# Mutating a minibinder against a bacterial DUF302 domain-containing protein

Target sequence, possibly one domain of the protein: MLTLSALLLENGLPNLPVLLIEPHRNPGGVWRIKFSYETGEPLSMSADQASTMASNLHEIGEAELADEVDGAIKSAARYASM

Starting minibinder, 63 residues: MSETKEIARQALLIYAHYRYSKNSSAPSLTEETARKFLSAFMGAMDLEFDEEQFEEVYREIFE

Backbone model:
């Protein structure tokens, strides 16, 4: 029986997890929402997609994660208005 | 399917990492919570993702 820690390490995820959900600016100047961990490959989505993601996360009971996504969306919107 | 499958795989690994970092009560990641998360993520990305694809990705990571 593999522990979650062992599964994360086997798949290249660190045992000291820091998940970042943050705004990220593309080379073309478009702000996206990036999901990343310290040593893993990031995934990104548009602010519109992230808004839908936050709504979906609330629906499934992941309110804390949804709030993190909402925070990143607000940050991206602030930077884009500058 | 290979690009969509890779996105789903990475999303599931990210979610597993999140669940580990937030609460160590084991098991915090179940097949059902993983399914709900992947459906939410792939839906937000507007990517087709069905139960067969979920089972394939889940099996490859956890089996």
């Amino acid at each position: 029986m593999l522990t979650l820690s062992a599964l994360l390490l086997e798949n290249g995820l660190p045992n000291l997890p820091v998940l970042l959900i943050e705004p990220h600016r593309n080379p073309g100047g478009v702000w996206r929402i990036k999901f990343s961990y310290e040593t893993g490959e990031p995934l990104s989505m548009s602010a519109d997609q992230a808004s839908t993601m936050a709504s979906n996360l609330h629906e499934i009971g992941e309110a804390e994660l949804a709030d993190e996504v909402d925070g990143a969306i607000k940050s991206a919107a602030r930077y884009a208005s500058m | 399917m290979s690009e969509t499958k890779e996105i789903a795989r990475q999303a599931l690994l990210i979610y597993a990492h999140y669940r580990y970092s937030k609460n160590s009560s084991a098991p915090s990641l179940t097949e059902e919570t993983a399914r709900k998360f992947l459906s939410a993520f792939m839906g937000a990305m507007d990517l087709e993702f069905d139960e067969e694809q979920f089972e394939e990705v889940y099996r490859e990571i956890f089996e």

The site combined a hydrophobic surface, including target L19, F35, Y37, L43, M45 and M53, with an acidic patch at target E62, E64 and E68. Binder helix 1 laid I14 and Y18 against hydrophobic side chains and paired R19 and K22 with the acids, while helix 2 placed F37, F41 and A44 around target M53.

Every structure and outcome here was computed rather than measured. Each mutant was made from, and compared with, the best design so far, called the incumbent.

## 1. Q10K/R19K/S25T

Q10K/R19K/S25T seemed to leave predicted affinity intact. In helix 1, K10 kept the glutamine's contact with target L43 and added a salt bridge to target E41, while K19 preserved the bridge to target E62. Loop position 25 had no lasting contact either way. The extra ion pair may have done little because exposed charges are already well solvated. The starting design remained the incumbent.

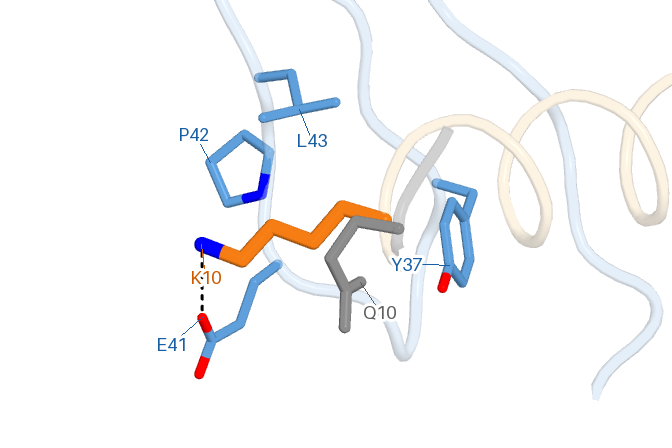
Q10K beside target Y37, E41 and L43, with the old side chain gray, the new one orange and target residues blue. The close-ups each come from a single predicted structure, whose polar contacts are dashed; a bond that most other predictions lack is treated as absent in the text.

## 2. R9P/L29E/A40V

The modelled interaction with the R9P/L29E/A40V mutant suffered badly, and no reliable bound structure emerged. Binder R9 had made no stable contact, loop residue L29 had rested against target L4, and A40 in helix 2 had met target N56. Proline could have disrupted helix 1, and glutamate is a poor partner for leucine, but the effects were not separated.

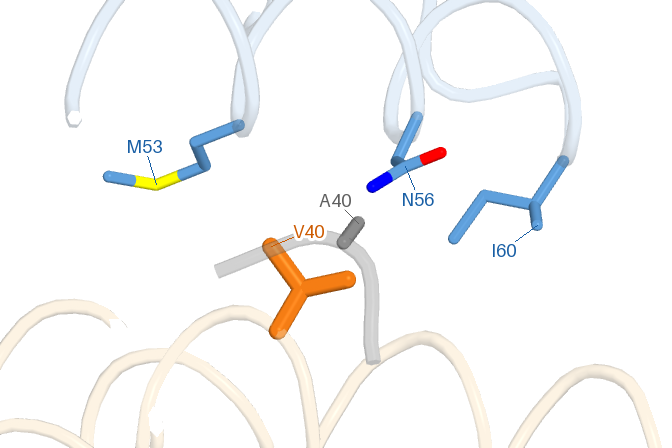
A40V near target M53, N56 and I60.

## 3. A26L

The A26L mutant was expected to bind about as tightly as the incumbent. Neither alanine nor leucine at this loop position engaged the target consistently, so the added hydrophobic surface apparently had nothing to cover. The mutation was not kept.

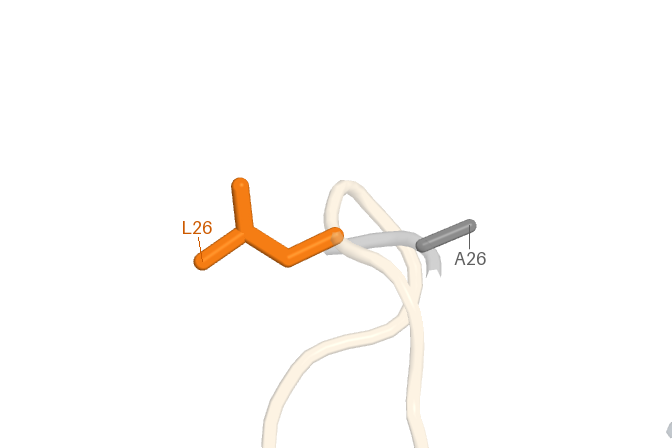
A26L, with no target residue close enough to draw.

## 4. A11F/L13I/I14Y

Once A11F/L13I/I14Y was made in helix 1, the predicted interaction was undermined. Where alanine had grazed target L43, F11 reached target F35, L43 and M45. Y14 retained isoleucine's partners, added target S36 and hydrogen-bonded to the backbone of target E41.

However, binder I13 lost the contact with target L13, and binder S21 left target P17. Binder Y18 gave up target L19 while gaining a hydrogen bond to the backbone of target L65. The larger rings may have changed how the helix sat, trading contacts in one place for those in another.

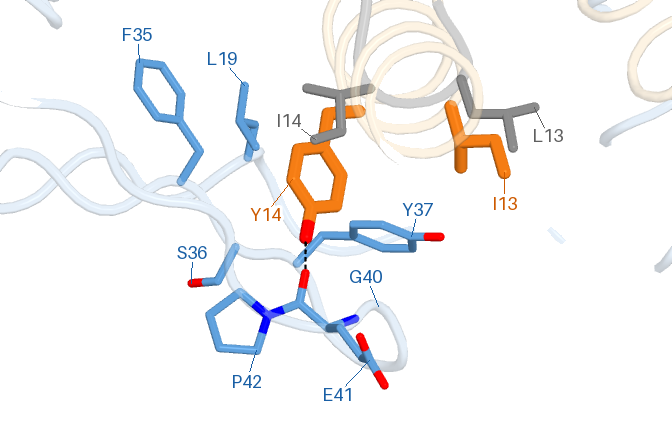
I14Y and L13I near target L19, F35, S36, Y37 and E41.

## 5. A44M

A44M appeared to diminish predicted affinity sharply, leaving no dependable model of the complex. This helix 2 alanine had fitted against target T52 and M53. As the only mutation, it was responsible, most likely because the helices approached too closely to admit methionine.

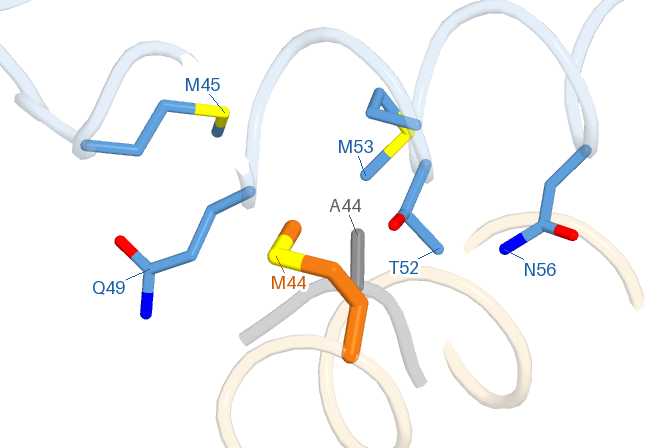
A44M among target M45, Q49, T52, M53 and N56.

## 6. Q10M/A16Y/H17L

The computed interaction with the Q10M/A16Y/H17L mutant was essentially unaffected. Along helix 1, M10 added target Y37 and E41 to its L43 contact, Y16 settled against target L4, and L17 exchanged target P14 for P17 while keeping Y37. The binder also shifted, separating its Y20 from target L8 and its S21 from target P17. Gains and losses may have cancelled, and the incumbent stayed.

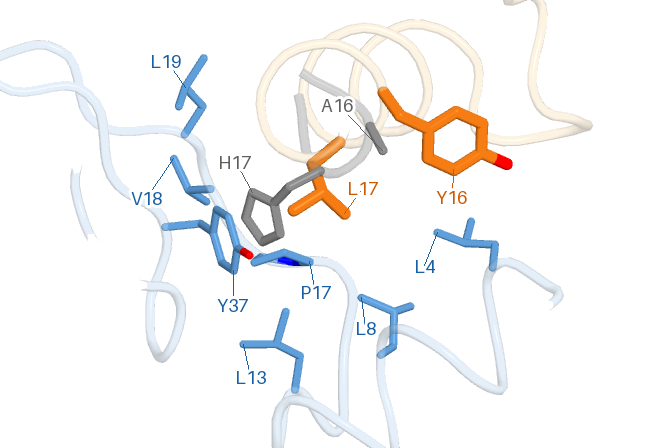
H17L and A16Y near target L4, L8, P17 and Y37.

## 7. L29W

One would have expected the L29W mutant to bind about as tightly as the incumbent. The loop tryptophan lost leucine's contact with target L4, suggesting that this contact was dispensable or compensated. Elsewhere, binder Q10 and Y18 gained hydrogen bonds to target Y37 and the target L65 backbone, respectively, while binder Y15 and S21 lost packing. L29 was retained.

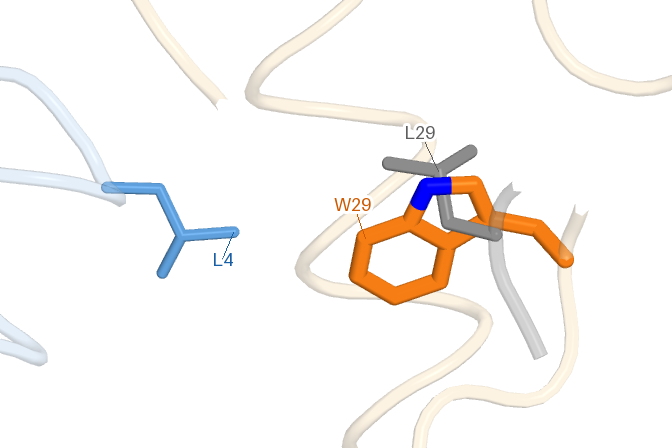
L29W beside target L4.

## 8. Y18T

With Y18T made, the predicted interaction was preserved. Threonine still reached target L19 and L65 from helix 1, so the aromatic ring seemed unnecessary. Binder Q10, S24 and P27 picked up contacts with target E41, E64 and G61, respectively, and binder S21 lost target P17. These changes brought no net advantage, and the starting design stood.

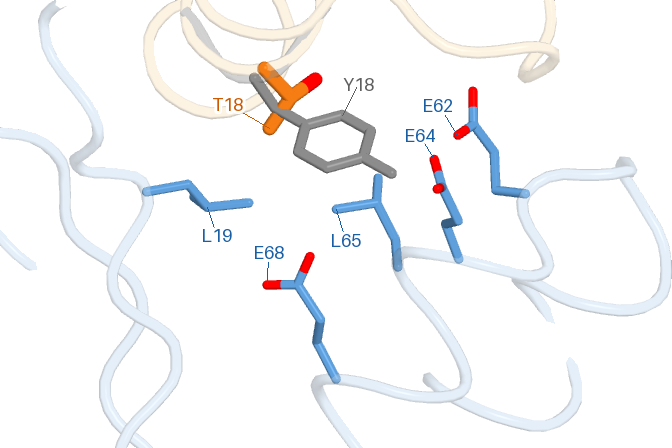
Y18T near target L19, E62, E64 and L65.

## 9. I7L/L13R/H17V

I7L/L13R/H17V seemed to enhance predicted affinity, and this helix 1 mutant became the incumbent. L7 lay against target L43, which isoleucine had only brushed. V17 kept histidine's contact with target Y37 and replaced target P14 with P17 and L19. R13 gave up target L13 and merely skimmed target Y37. Elsewhere, binder M45 gained target Q49, and binder S21 lost target P17.

A compact nonpolar valine plausibly suited its hydrophobic neighbours better than histidine. Still, no mutation was isolated, and leucine at position 17 had brought no gain as part of mutant 6.

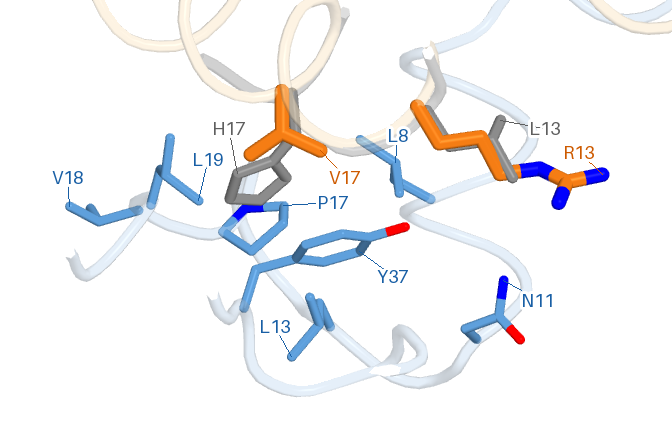
H17V and L13R near target L13, P17, L19 and Y37.

## 10. L7V/A11E/K22R

The predicted interaction with the L7V/A11E/K22R mutant suffered heavily. In helix 1, the shorter V7 no longer reached target L43, while E11 pressed against that leucine. R22 switched the salt bridge from target E64 to E68 and hydrogen-bonded to the target L19 backbone. Binder F41 also lost target L43, and binder Y15 lost target L65. Placing a charge against a hydrophobic surface was a plausible cause, though the other mutations could have contributed.

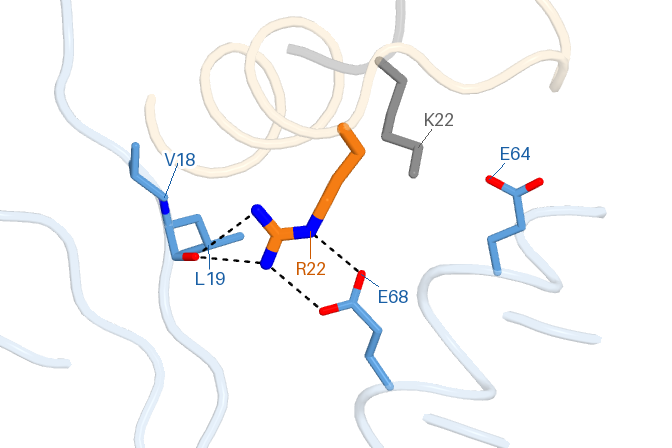
K22R near target V18, L19, E64 and E68.

## 11. V17E

The V17E mutant was expected to bind more weakly than the incumbent. Glutamate kept target Y37 and made a backbone hydrogen bond to it, but lost target P17 and L19 and came close to target E38. Binder L7 and Y20 also parted from target L43 and L4, respectively. Lost hydrophobic contact and repulsion between the acids probably outweighed the new bond.

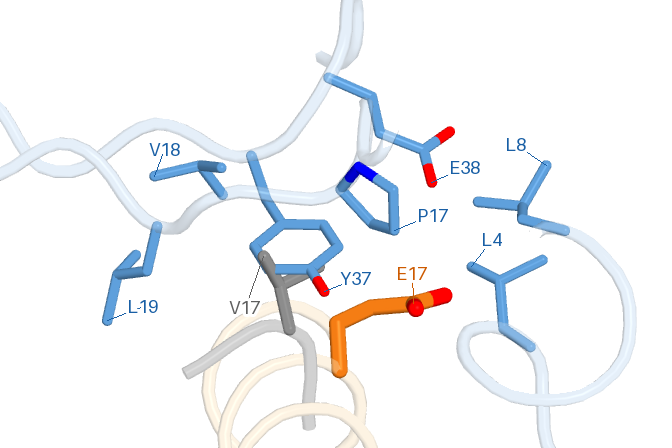
V17E near target P17, L19, Y37 and E38.

## 12. R13V/V17T/F41E

Once R13V/V17T/F41E was made, the modelled interaction was severely undermined, and the binder could not be placed with confidence. Its F41, in helix 2, had covered target L43, M45 and M53, a nonpolar patch where a carboxylate would be costly to bury. That made F41E the leading suspect, although V17T also added polarity at a hydrophobic contact. Binder R13 had hardly engaged the target.

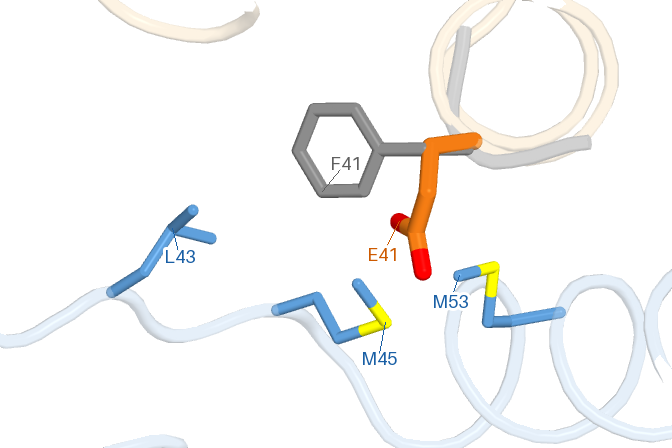
F41E beside target L43, M45 and M53, with the mutant laid onto the earlier design's pose.

## 13. Y15M/I61F/E63F

Y15M/I61F/E63F appeared to diminish predicted affinity. M15 in helix 1 still touched target E62, but lost tyrosine's hydrogen bond to it and the contact with target L65. In helix 3, F61 reached target L7, whereas isoleucine had only grazed target M1. Terminal position 63 stayed unengaged. Losing the tyrosine was the simplest explanation, but it was never tested alone.

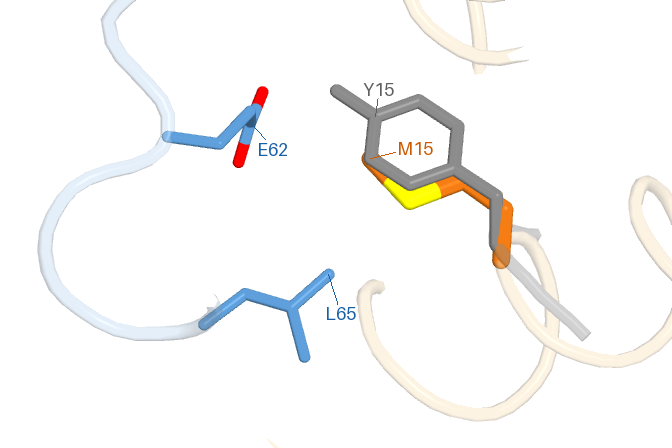
Y15M beside target E62 and L65.

## 14. R19L/A40V/E63D

The computed interaction with the R19L/A40V/E63D mutant was largely unaffected, so the incumbent stayed. Binder L19 lost the salt bridge to target E62, and D63 made no lasting contact. V40 reached target M53, L57 and I60 as well as N56, but lacked alanine's backbone hydrogen bond to N56. Binder Y15 and M45 lost target L65 and Q49, respectively.

Broader packing may have offset these losses. The tolerance for valine also pointed toward R9P or L29E as the trouble in mutant 2.

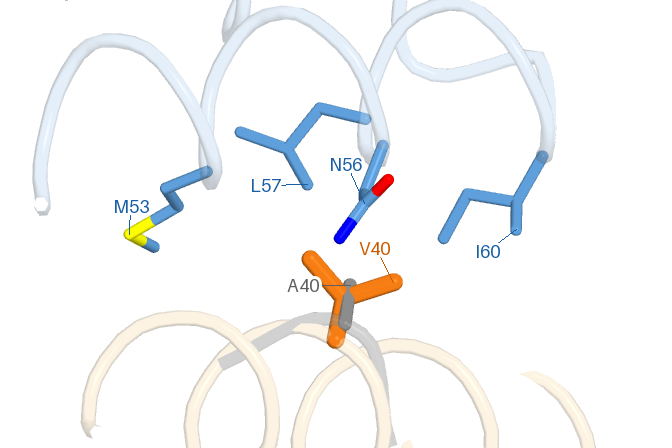
A40V among target M53, N56, L57 and I60.

## 15. A40I

One would have expected the A40I mutant to bind much as the incumbent did. Like valine, isoleucine met target M53, N56, L57 and I60 without the backbone hydrogen bond. Farther along helix 2, A44 lost target T52 and M45 lost target Q49, as though the extra bulk had eased that end away. Alanine was retained.

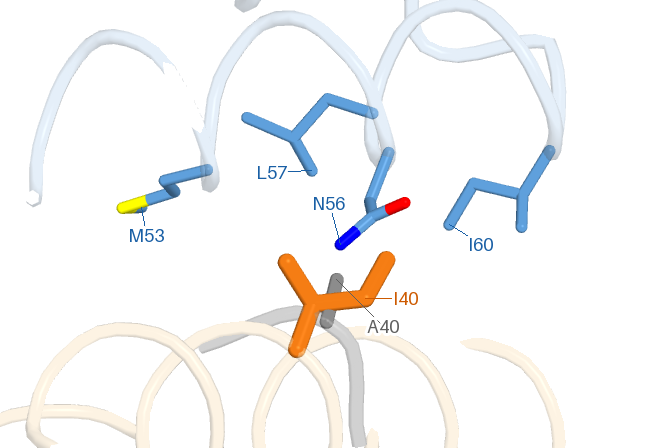
A40I among target M53, N56, L57 and I60.

## 16. S21Q

Once S21Q was made, the predicted interaction was strengthened, and the mutation was kept. Near the end of helix 1, serine had scarcely reached target P17. Glutamine lay against target V18 and hydrogen-bonded to the backbone of target L19. The gain came despite binder L7 losing target L43 and binder Y15 losing target L65. This mutation acted alone, probably by carrying a polar group to backbone beyond serine's reach.

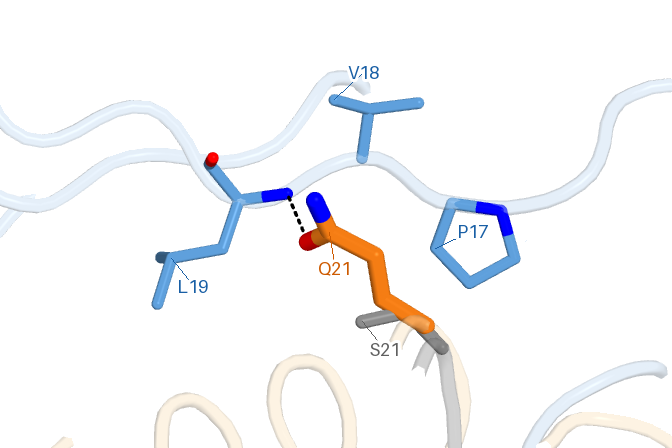
S21Q beside target P17, V18 and L19.

## The final design

The best design carried I7L/L13R/H17V/S21Q and was predicted to be far better than the start, with a confidently modelled interface.

Final sequence: MSETKELARQALRIYAVYRYQKNSSAPSLTEETARKFLSAFMGAMDLEFDEEQFEEVYREIFE

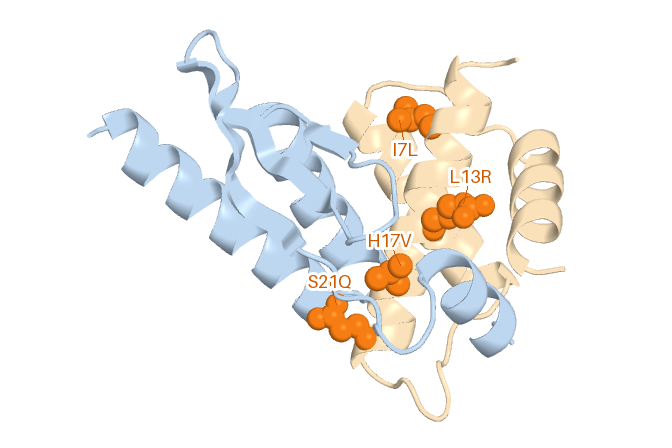
The final complex, with the target pale blue, the binder pale orange and side chains that differ from the start as orange spheres.

## What this target wants from a binder

The predictions favored a hydrophobic core spread over two binder helices. In helix 1, I14, V17 and Y18 covered target P17, L19, F35, Y37, L43 and L65. Position 17 did well with a compact nonpolar side chain, while 18 also accepted threonine. In helix 2, the aromatic F37 and F41 covered target L43, M45, M53 and L57. Position 44 favored alanine over methionine, whereas 40 accepted valine or isoleucine without benefit.

Around that core, the models favored glutamine at binder 21 to reach the target L19 backbone, and probably tyrosine at 15 to hydrogen-bond with target E62. Binder R19 and K22 complemented target E62 and E64, although the R19 bridge was expendable in one combination.

The clearest things to avoid were bulk at binder 44 and an acid at 17. Combined mutants also cast suspicion on acids at 11 and 41, proline within helix 1, and large rings at 11 and 14 together. Extra contacts often brought no predicted gain, so the models favored side chains that matched the available space and polarity while keeping the core seated.